The starting design, a 127-residue nanobody, had no well-defined predicted position on its target, the human ectoenzyme ENPP4 (UniProt Q9Y6X5). All structures and binding outcomes here were computed, and none was measured.

Target sequence: LPPKLLLVSFDGFRADYLKNYEFPHLQNFIKEGVLVEHVKNVFITKTFPNHYSIVTGLYEESHGIVANSMYDAVTKKHFSDSNDKDPFWWNEAVPIWVTNQLQENRSSAAAMWPGTDVPIHDTISSYFMNYNSSVSFEERLNNITMWLNNSNPPVTFATLYWEEPDASGHKYGPEDKENMSRVLKKIDDLIGDLVQRLKMLGLWENLNVIITSDHGMTQCSQDRLINLDSCIDHSYYTLIDLSPVAAILPKINRTEVYNKLKNCSPHMNVYLKEDIPNRFYYQHNDRIQPIILVADEGWTIVLNESSQKLGDHGYDNSLPSMHPFLAAHGPAFHKGYKHSTINIVDIYPMMCHILGLKPHPNNGTFGHTKCLLVDQWCI

Starting design: QVQLVESGGGLVQPGGSLRLSCVASGFTFSGSDYYAIGWFRQAPGKEREGLSSISGSSGGSTSYSDSVKGRFTISRDNAKNTVYLQMNSLKPEDTAVYYCAAGEYIRGSEYFTYDYWGQGTQVTVSS

This is the structural model for those sequences.
Amino acid sequence: LPPKLLLVSFDGFRADYLKNYEFPHLQNFIKEGVLVEHVKNVFITKTFPNHYSIVTGLYEESHGIVANSMYDAVTKKHFSDSNDKDPFWWNEAVPIWVTNQLQENRSSAAAMWPGTDVPIHDTISSYFMNYNSSVSFEERLNNITMWLNNSNPPVTFATLYWEEPDASGHKYGPEDKENMSRVLKKIDDLIGDLVQRLKMLGLWENLNVIITSDHGMTQCSQDRLINLDSCIDHSYYTLIDLSPVAAILPKINRTEVYNKLKNCSPHMNVYLKEDIPNRFYYQHNDRIQPIILVADEGWTIVLNESSQKLGDHGYDNSLPSMHPFLAAHGPAFHKGYKHSTINIVDIYPMMCHILGLKPHPNNGTFGHTKCLLVDQWCI
Amino acid sequence: QVQLVESGGGLVQPGGSLRLSCVASGFTFSGSDYYAIGWFRQAPGKEREGLSSISGSSGGSTSYSDSVKGRFTISRDNAKNTVYLQMNSLKPEDTAVYYCAAGEYIRGSEYFTYDYWGQGTQVTVSS
Repeated sequence: LPPKLLLVSFDGFRADYLKNYEFPHLQNFIKEGVLVEHVKNVFITKTFPNHYSIVTGLYEESHGIVANSMYDAVTKKHFSDSNDKDPFWWNEAVPIWVTNQLQENRSSAAAMWPGTDVPIHDTISSYFMNYNSSVSFEERLNNITMWLNNSNPPVTFATLYWEEPDASGHKYGPEDKENMSRVLKKIDDLIGDLVQRLKMLGLWENLNVIITSDHGMTQCSQDRLINLDSCIDHSYYTLIDLSPVAAILPKINRTEVYNKLKNCSPHMNVYLKEDIPNRFYYQHNDRIQPIILVADEGWTIVLNESSQKLGDHGYDNSLPSMHPFLAAHGPAFHKGYKHSTINIVDIYPMMCHILGLKPHPNNGTFGHTKCLLVDQWCI
Repeated sequence: QVQLVESGGGLVQPGGSLRLSCVASGFTFSGSDYYAIGWFRQAPGKEREGLSSISGSSGGSTSYSDSVKGRFTISRDNAKNTVYLQMNSLKPEDTAVYYCAAGEYIRGSEYFTYDYWGQGTQVTVSS
């Protein structure tokens, strides 16, 4: 019997929500499985880059999805959250669902995971949904479970993506206890529904399930704005991405643009591309612009004096507020085991091991996750 | 199909008040954290200006631009799928076409995208 894996992401699920709110269903899932309390994600701590890092095991500079907004100067192509379908952007890596379904007698299924509605290396997930944020969690779950249960060749790898708590984190901020408590309770109910559905369909006993996220969330404020228009005229650069990591393509001499920006705010670091800290692994791709601006936690880079968001992410990946968690349950995983930290790129080689796939070259370290697995010696 | 219809505009003297309504159809406003209703205005020859927003959640987070904070109040009636803008202490510079717009969150977006717009209602503040 081929091993099966369901990978679930709840976008923007900050690791410390687990200790600050009640999750009876998720805690029961963890009790019978494993927990990784902090997942160190990749810089920048944004949705598209981190979802692709999970499924490729690569840093952003290596897989080419370096932000939620990108520009390629050679082809003059633009990437955004509403313009993400060109295979050009995705083809610098091979995601696990492609590798999986190219195996004999295997299929992959996807419900909204970033990139799964795009043909990558001329291969699209065997079963997928075109992205549509209006599709309920229940409908996404119905499609995934139907495909896991009724497909030939069988679906052995499936992904499921949900937009919360990220959407609410942006809208309310993580410090809004009343609204975040309501949102997180709803998410816990969805996890309960997921587990119950898998049990009712007879899938639970032989399916490995990973519940994780791409990043956390930090509180923003109208008192913490960095106004770029105060520092530099728009005519000197093209703005590729704005906050909290601005991507600046100079229209004049790069050094002149840098000099105008370097003292703009004490709450913002300004980097020439070659000076980006090595620990970010965020330098060696042409999609990374010649100058980036990195706001301090909780600060928002704006072009005018206001912002409508109350929470944000994208900051330095060393910040605990940017870290998600990982929980897992299934025949491959120990029961009742807690682990402190892994890197998000470590998830890929672990998943390849569970599925019996040969991983492509990647940045993950299998040894970091082997203690989660029943078939490994944890020494 | 999502539709938004504004009403309640008209002529008013400086210092007066008006209440605008925005009736939504084609989605259930309440109970969805993805949907928000915003009020915007556009005076002749000027750029469209965001004024206020309210989320669809039961707690209903609100925001206001500095130009209207303290004078305008956004509210909603979930039973009628309607959002209101109470405008007090009106000034001649508040003269504009007022629009409501609805937005939903798209994965990876840092902003609500206001994809659905009403046709607008005229507000004129003059002696």

The first design combined binder replacements Y34W in CDR1, S61Y in CDR2 and E110D in CDR3, where the original residues had no assignable contacts. Predicted binding stayed just as poor, and the start remained the running best.

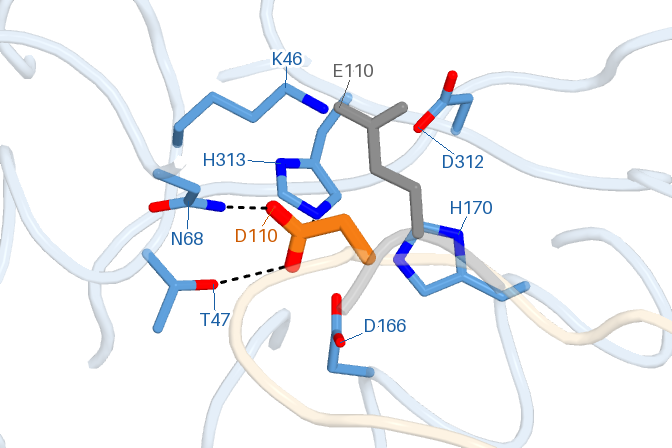
E110D near target K46, N68 and H170, with the old side chain gray, the new one orange and target residues blue. The close-ups each come from a single predicted structure, whose polar contacts are dashed; some don't hold up in repeat predictions, and the text doesn't count them.

The second design paired S61Y with E110S, removing an acid that had no identifiable partner. Binding-wise, this variant was predicted to be unchanged. It found no settled site and was dropped.

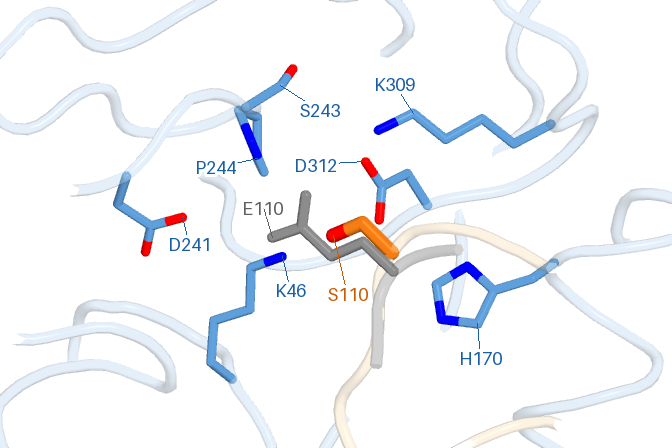
E110S near target K46, H170 and K309.

The third design tried Y35E in CDR1, S57I in CDR2, and Y105S and E110Y in CDR3, again with no established contacts to lose. These left the modelled binder no more or less sticky, and none was kept.

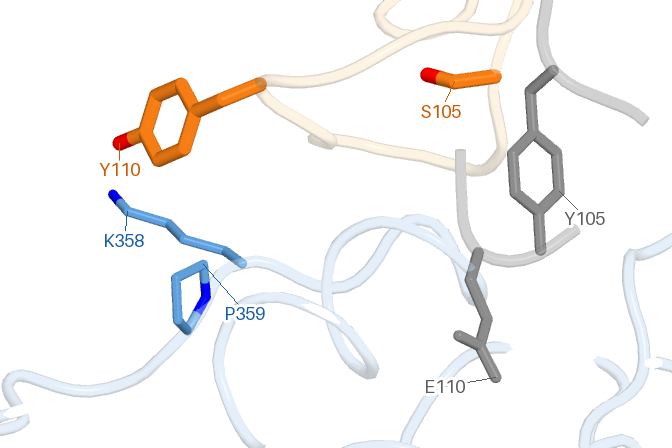
E110Y and Y105S with target K358 and P359, the old binder laid onto the new pose.

The fourth design joined S61Y and E110D with T113S in CDR3, all at positions without known partners. Predicted binding remained poor and the placement uncertain, so the start stood.

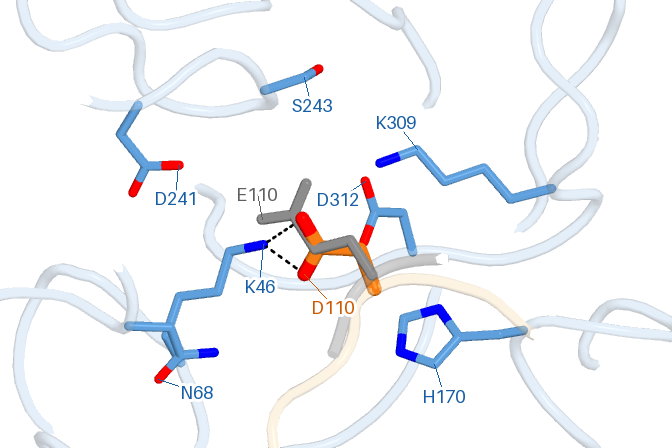
E110D near target K46, N68 and H170.

The fifth design put G59E and S61Y into CDR2 and E110D, Y111H and F112W into CDR3 of the still unplaced binder. Its computed binding was equally poor, and no reliable contacts appeared. It nevertheless became the running best, carrying all five replacements forward.

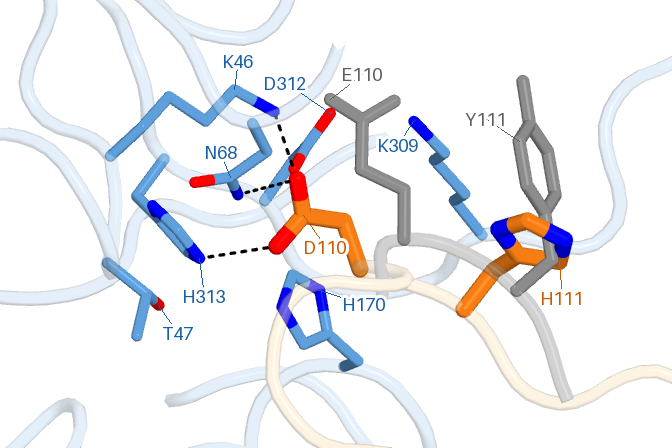
E110D and Y111H near target K46, H170 and K309.

The sixth design made S30D and G31S in CDR1 along with the reversion H111Y. None of the outgoing residues had a dependable contact. Predicted binding did not improve, and the running best stayed.

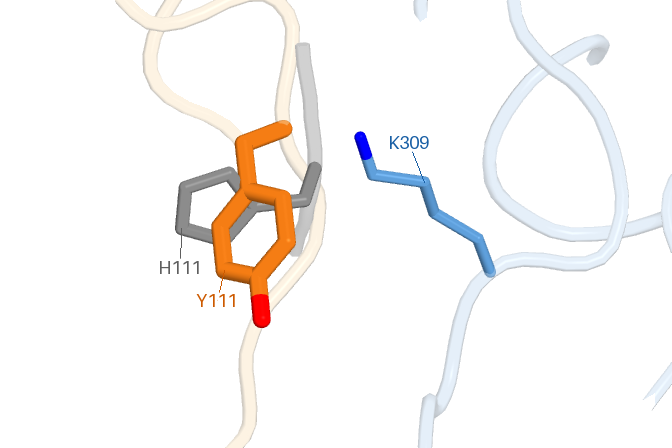
H111Y beside target K309.

The seventh design trimmed a hydroxyl from CDR1 with Y34F and a methyl group from CDR3 with I106V. Neither old residue had a defined place on the target. Engineered into the running best, the pair greatly tightened predicted binding and was kept.

The binder now had a clear pose. Its F34 lay against target S133, W162, E163, E164 and A167, while its V106 rested on target D81 and Y131. Phenylalanine may fit beside the tryptophan without the cost of burying a hydroxyl, and valine may let CDR3 settle closer. Neither replacement was tested alone, so their contributions could not be separated.

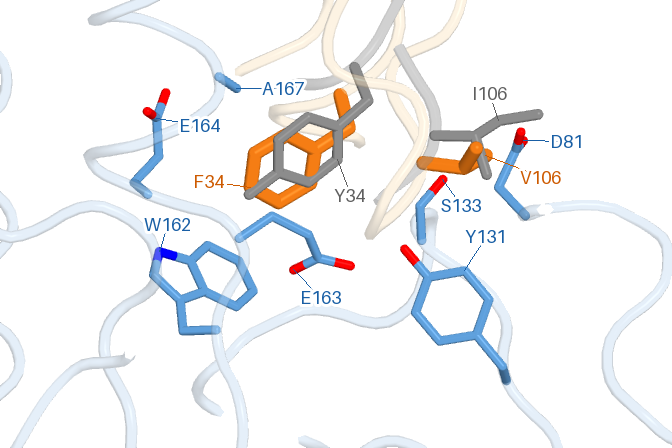
Y34F and I106V among target D81, Y131, W162 and E163.

The eighth design made E59D and Y61D in CDR2 and R107V in CDR3. Binder E59 had formed a salt bridge with target K186, and binder Y61 had leaned on target R182. Binder R107 had nestled among target F48, P114, Y131 and Y161, pairing with D84 and hydrogen-bonding to the M112 backbone. Predicted binding was severely impaired, and the design was discarded.

The new D59 still paired with target K186, and the new D61 formed salt bridges with target R182 and K186. Binder V107, however, reached only target Y131 and Y161, and binder D33 lost its hold on target W162 and K186. A short, neutral valine cannot supply arginine's reach or charge, which plausibly explained the loss, although the CDR2 replacements may have contributed.

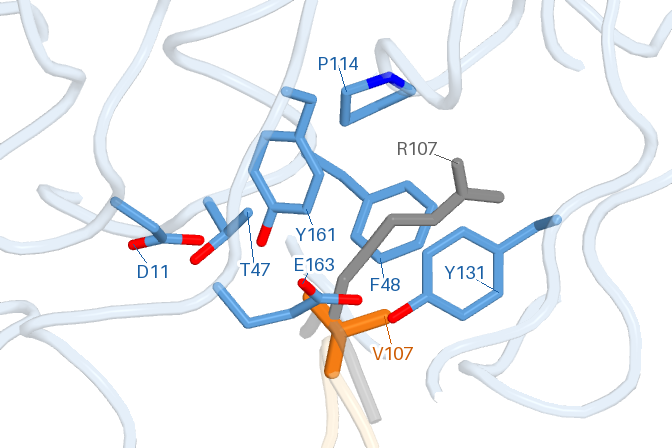
R107V among target F48, P114, Y131 and Y161.

The ninth design combined Y35T in CDR1, S53D, S55Y and G60S in CDR2, and Y114F in CDR3. Binder Y35 had touched target S134 and binder S53 had hydrogen-bonded to target K171, while the other three had no lasting contacts. The set rendered the modelled binder stickier and became the running best.

Binder D53 now formed a salt bridge with target K171, and binder Y55 lay against target K171 and Y172 while hydrogen-bonding to S168. The backbone of binder S60 bonded to target R182, whereas T35 and F114 made no persistent contact. An acid and an aromatic ring around the target lysine probably helped offset the loss of salt bridges to target K186, though neither was tested separately.

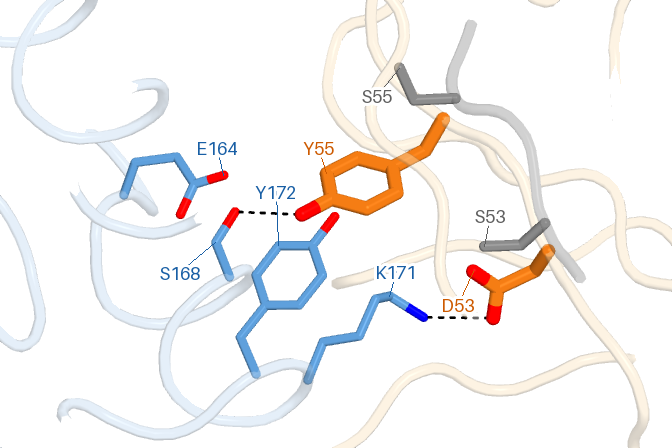
S55Y and S53D beside target S168, K171 and Y172.

The tenth design made G31A in CDR1 and H111E in CDR3, where the old residues had only grazed target S134 and K309, respectively. Predicted binding was roughly preserved, and the running best stayed. Both contacts remained marginal, and the glutamate formed no salt bridge with the lysine, suggesting that these positions were too peripheral to matter much. Binder D110 lost hydrogen bonds to target N68 and K309 without an evident net cost.

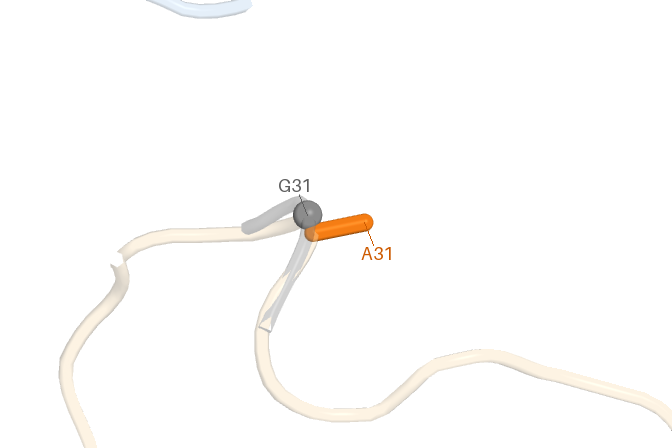
G31A, with no target residue close enough to be drawn.

The eleventh design tested the reversion F114Y, at a phenylalanine with no regular partner. Binding-wise, the prediction was essentially unchanged, and the replacement was not kept. The tyrosine merely brushed target K171, so its hydroxyl apparently had little to offer. Elsewhere, binder V106 lost contact with target D81 and Y131, hinting that those contacts were dispensable.

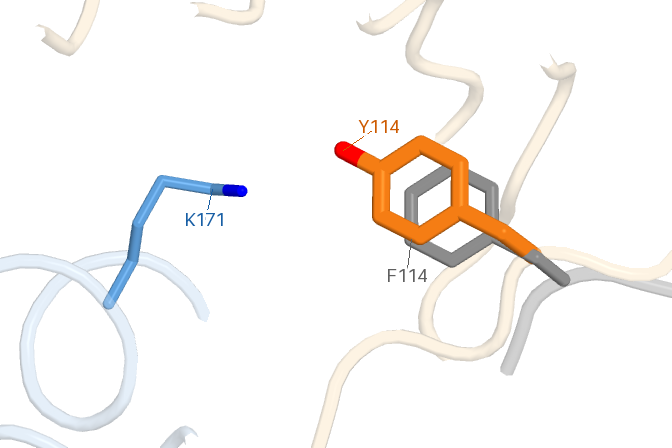
F114Y beside target K171.

The twelfth design revisited G31A and H111E at the interface edge and added S57R in CDR2, where serine had made no sustained contact. The modelled binder became slightly stickier, and all three replacements entered the running best.

Binder R57 hydrogen-bonded to the backbone of target S134 and lay against S136, while binder A31 and E111 stayed marginal. Because those two had been neutral in the same background, the small gain probably came from arginine reaching a loop that serine could not.

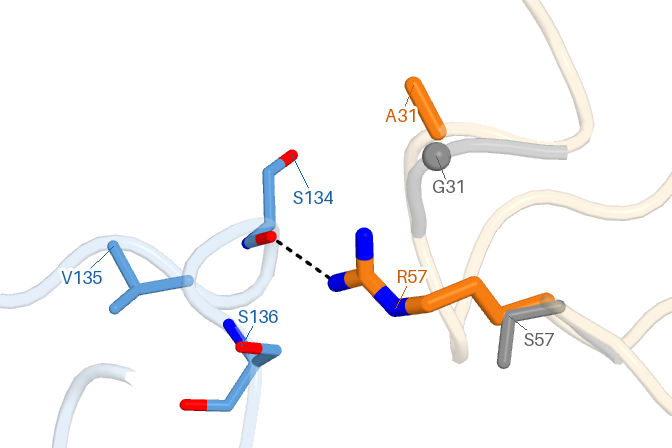
S57R and G31A near target S134, V135 and S136.

The thirteenth design made R57L and R107K, replacing the arginine on the target's S134 loop and the one paired with target D84. Together they greatly loosened predicted binding and were rejected.

Binder L57 had no stable contact. Binder K107 still sat among target F48, P114, Y131 and Y161, but lacked the salt bridge to D84 and the hydrogen bond to the M112 backbone. Nearby binder Y105 and D110 also lost contacts. Since adding R57 had brought only a slight gain, position 107 was the likelier cause: lysine keeps the charge but lacks arginine's flat group of hydrogen-bond donors.

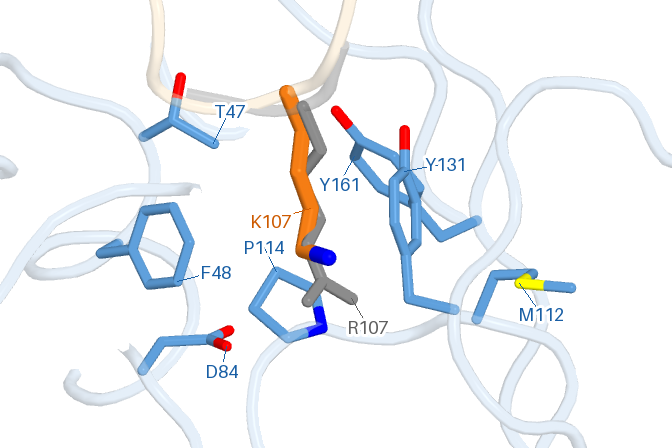
R107K among target F48, D84, M112 and Y131.

The fourteenth design retried F114Y on the updated running best, where F114 still had no consistent partner. Predicted binding was about the same, and the replacement was left out. Again the tyrosine only skimmed target K171, probably too lightly to matter.

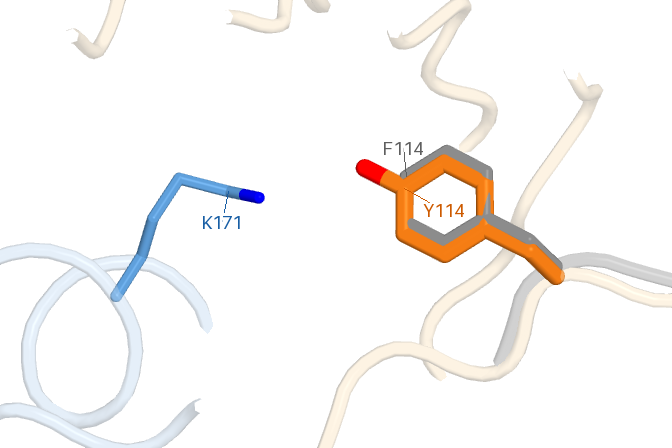
F114Y near target K171.

The twelfth design was the best overall, with a confidently modelled interface and far better predicted binding than the start. It carried G31A, Y34F, Y35T, S53D, S55Y, S57R, G59E, G60S, S61Y, I106V, E110D, Y111E, F112W and Y114F.

Final design: QVQLVESGGGLVQPGGSLRLSCVASGFTFSASDFTAIGWFRQAPGKEREGLSDIYGRSESYTSYSDSVKGRFTISRDNAKNTVYLQMNSLKPEDTAVYYCAAGEYVRGSDEWTFDYWGQGTQVTVSS

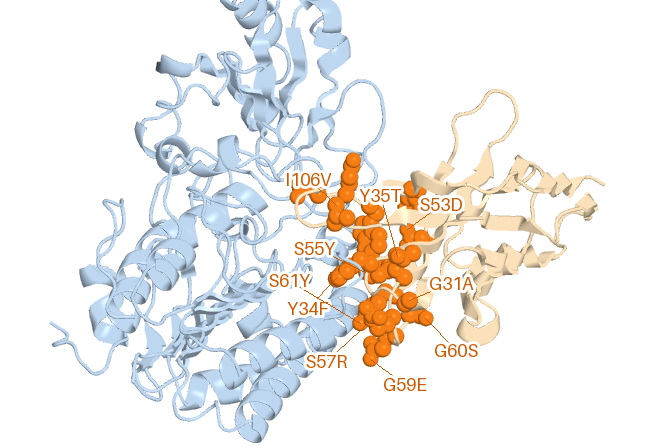
The final complex, with the target pale blue, the binder pale orange and side chains that differ from the start as orange spheres.

Against this target, the predictions favored arginine at binder position 107, reaching through an aromatic pocket to target D84 and the M112 backbone. They also favored phenylalanine at 34, beside target W162, introduced together with valine at 106. In CDR2, the preferred set included an aspartate at 53 and a tyrosine at 55 around target K171, with a small apparent benefit from arginine at 57.

Other binder residues supported the modelled interface without being tested individually: aromatic Y61 on target R182 and V183, aromatic Y105 and W112 along the target helix bearing A167, and acidic D110 paired with target K46. Binder positions 31, 111 and 114 made little difference. The predictions argued most strongly against designs that gave up R107, even when they kept its positive charge or added salt bridges elsewhere, though both such designs also altered CDR2.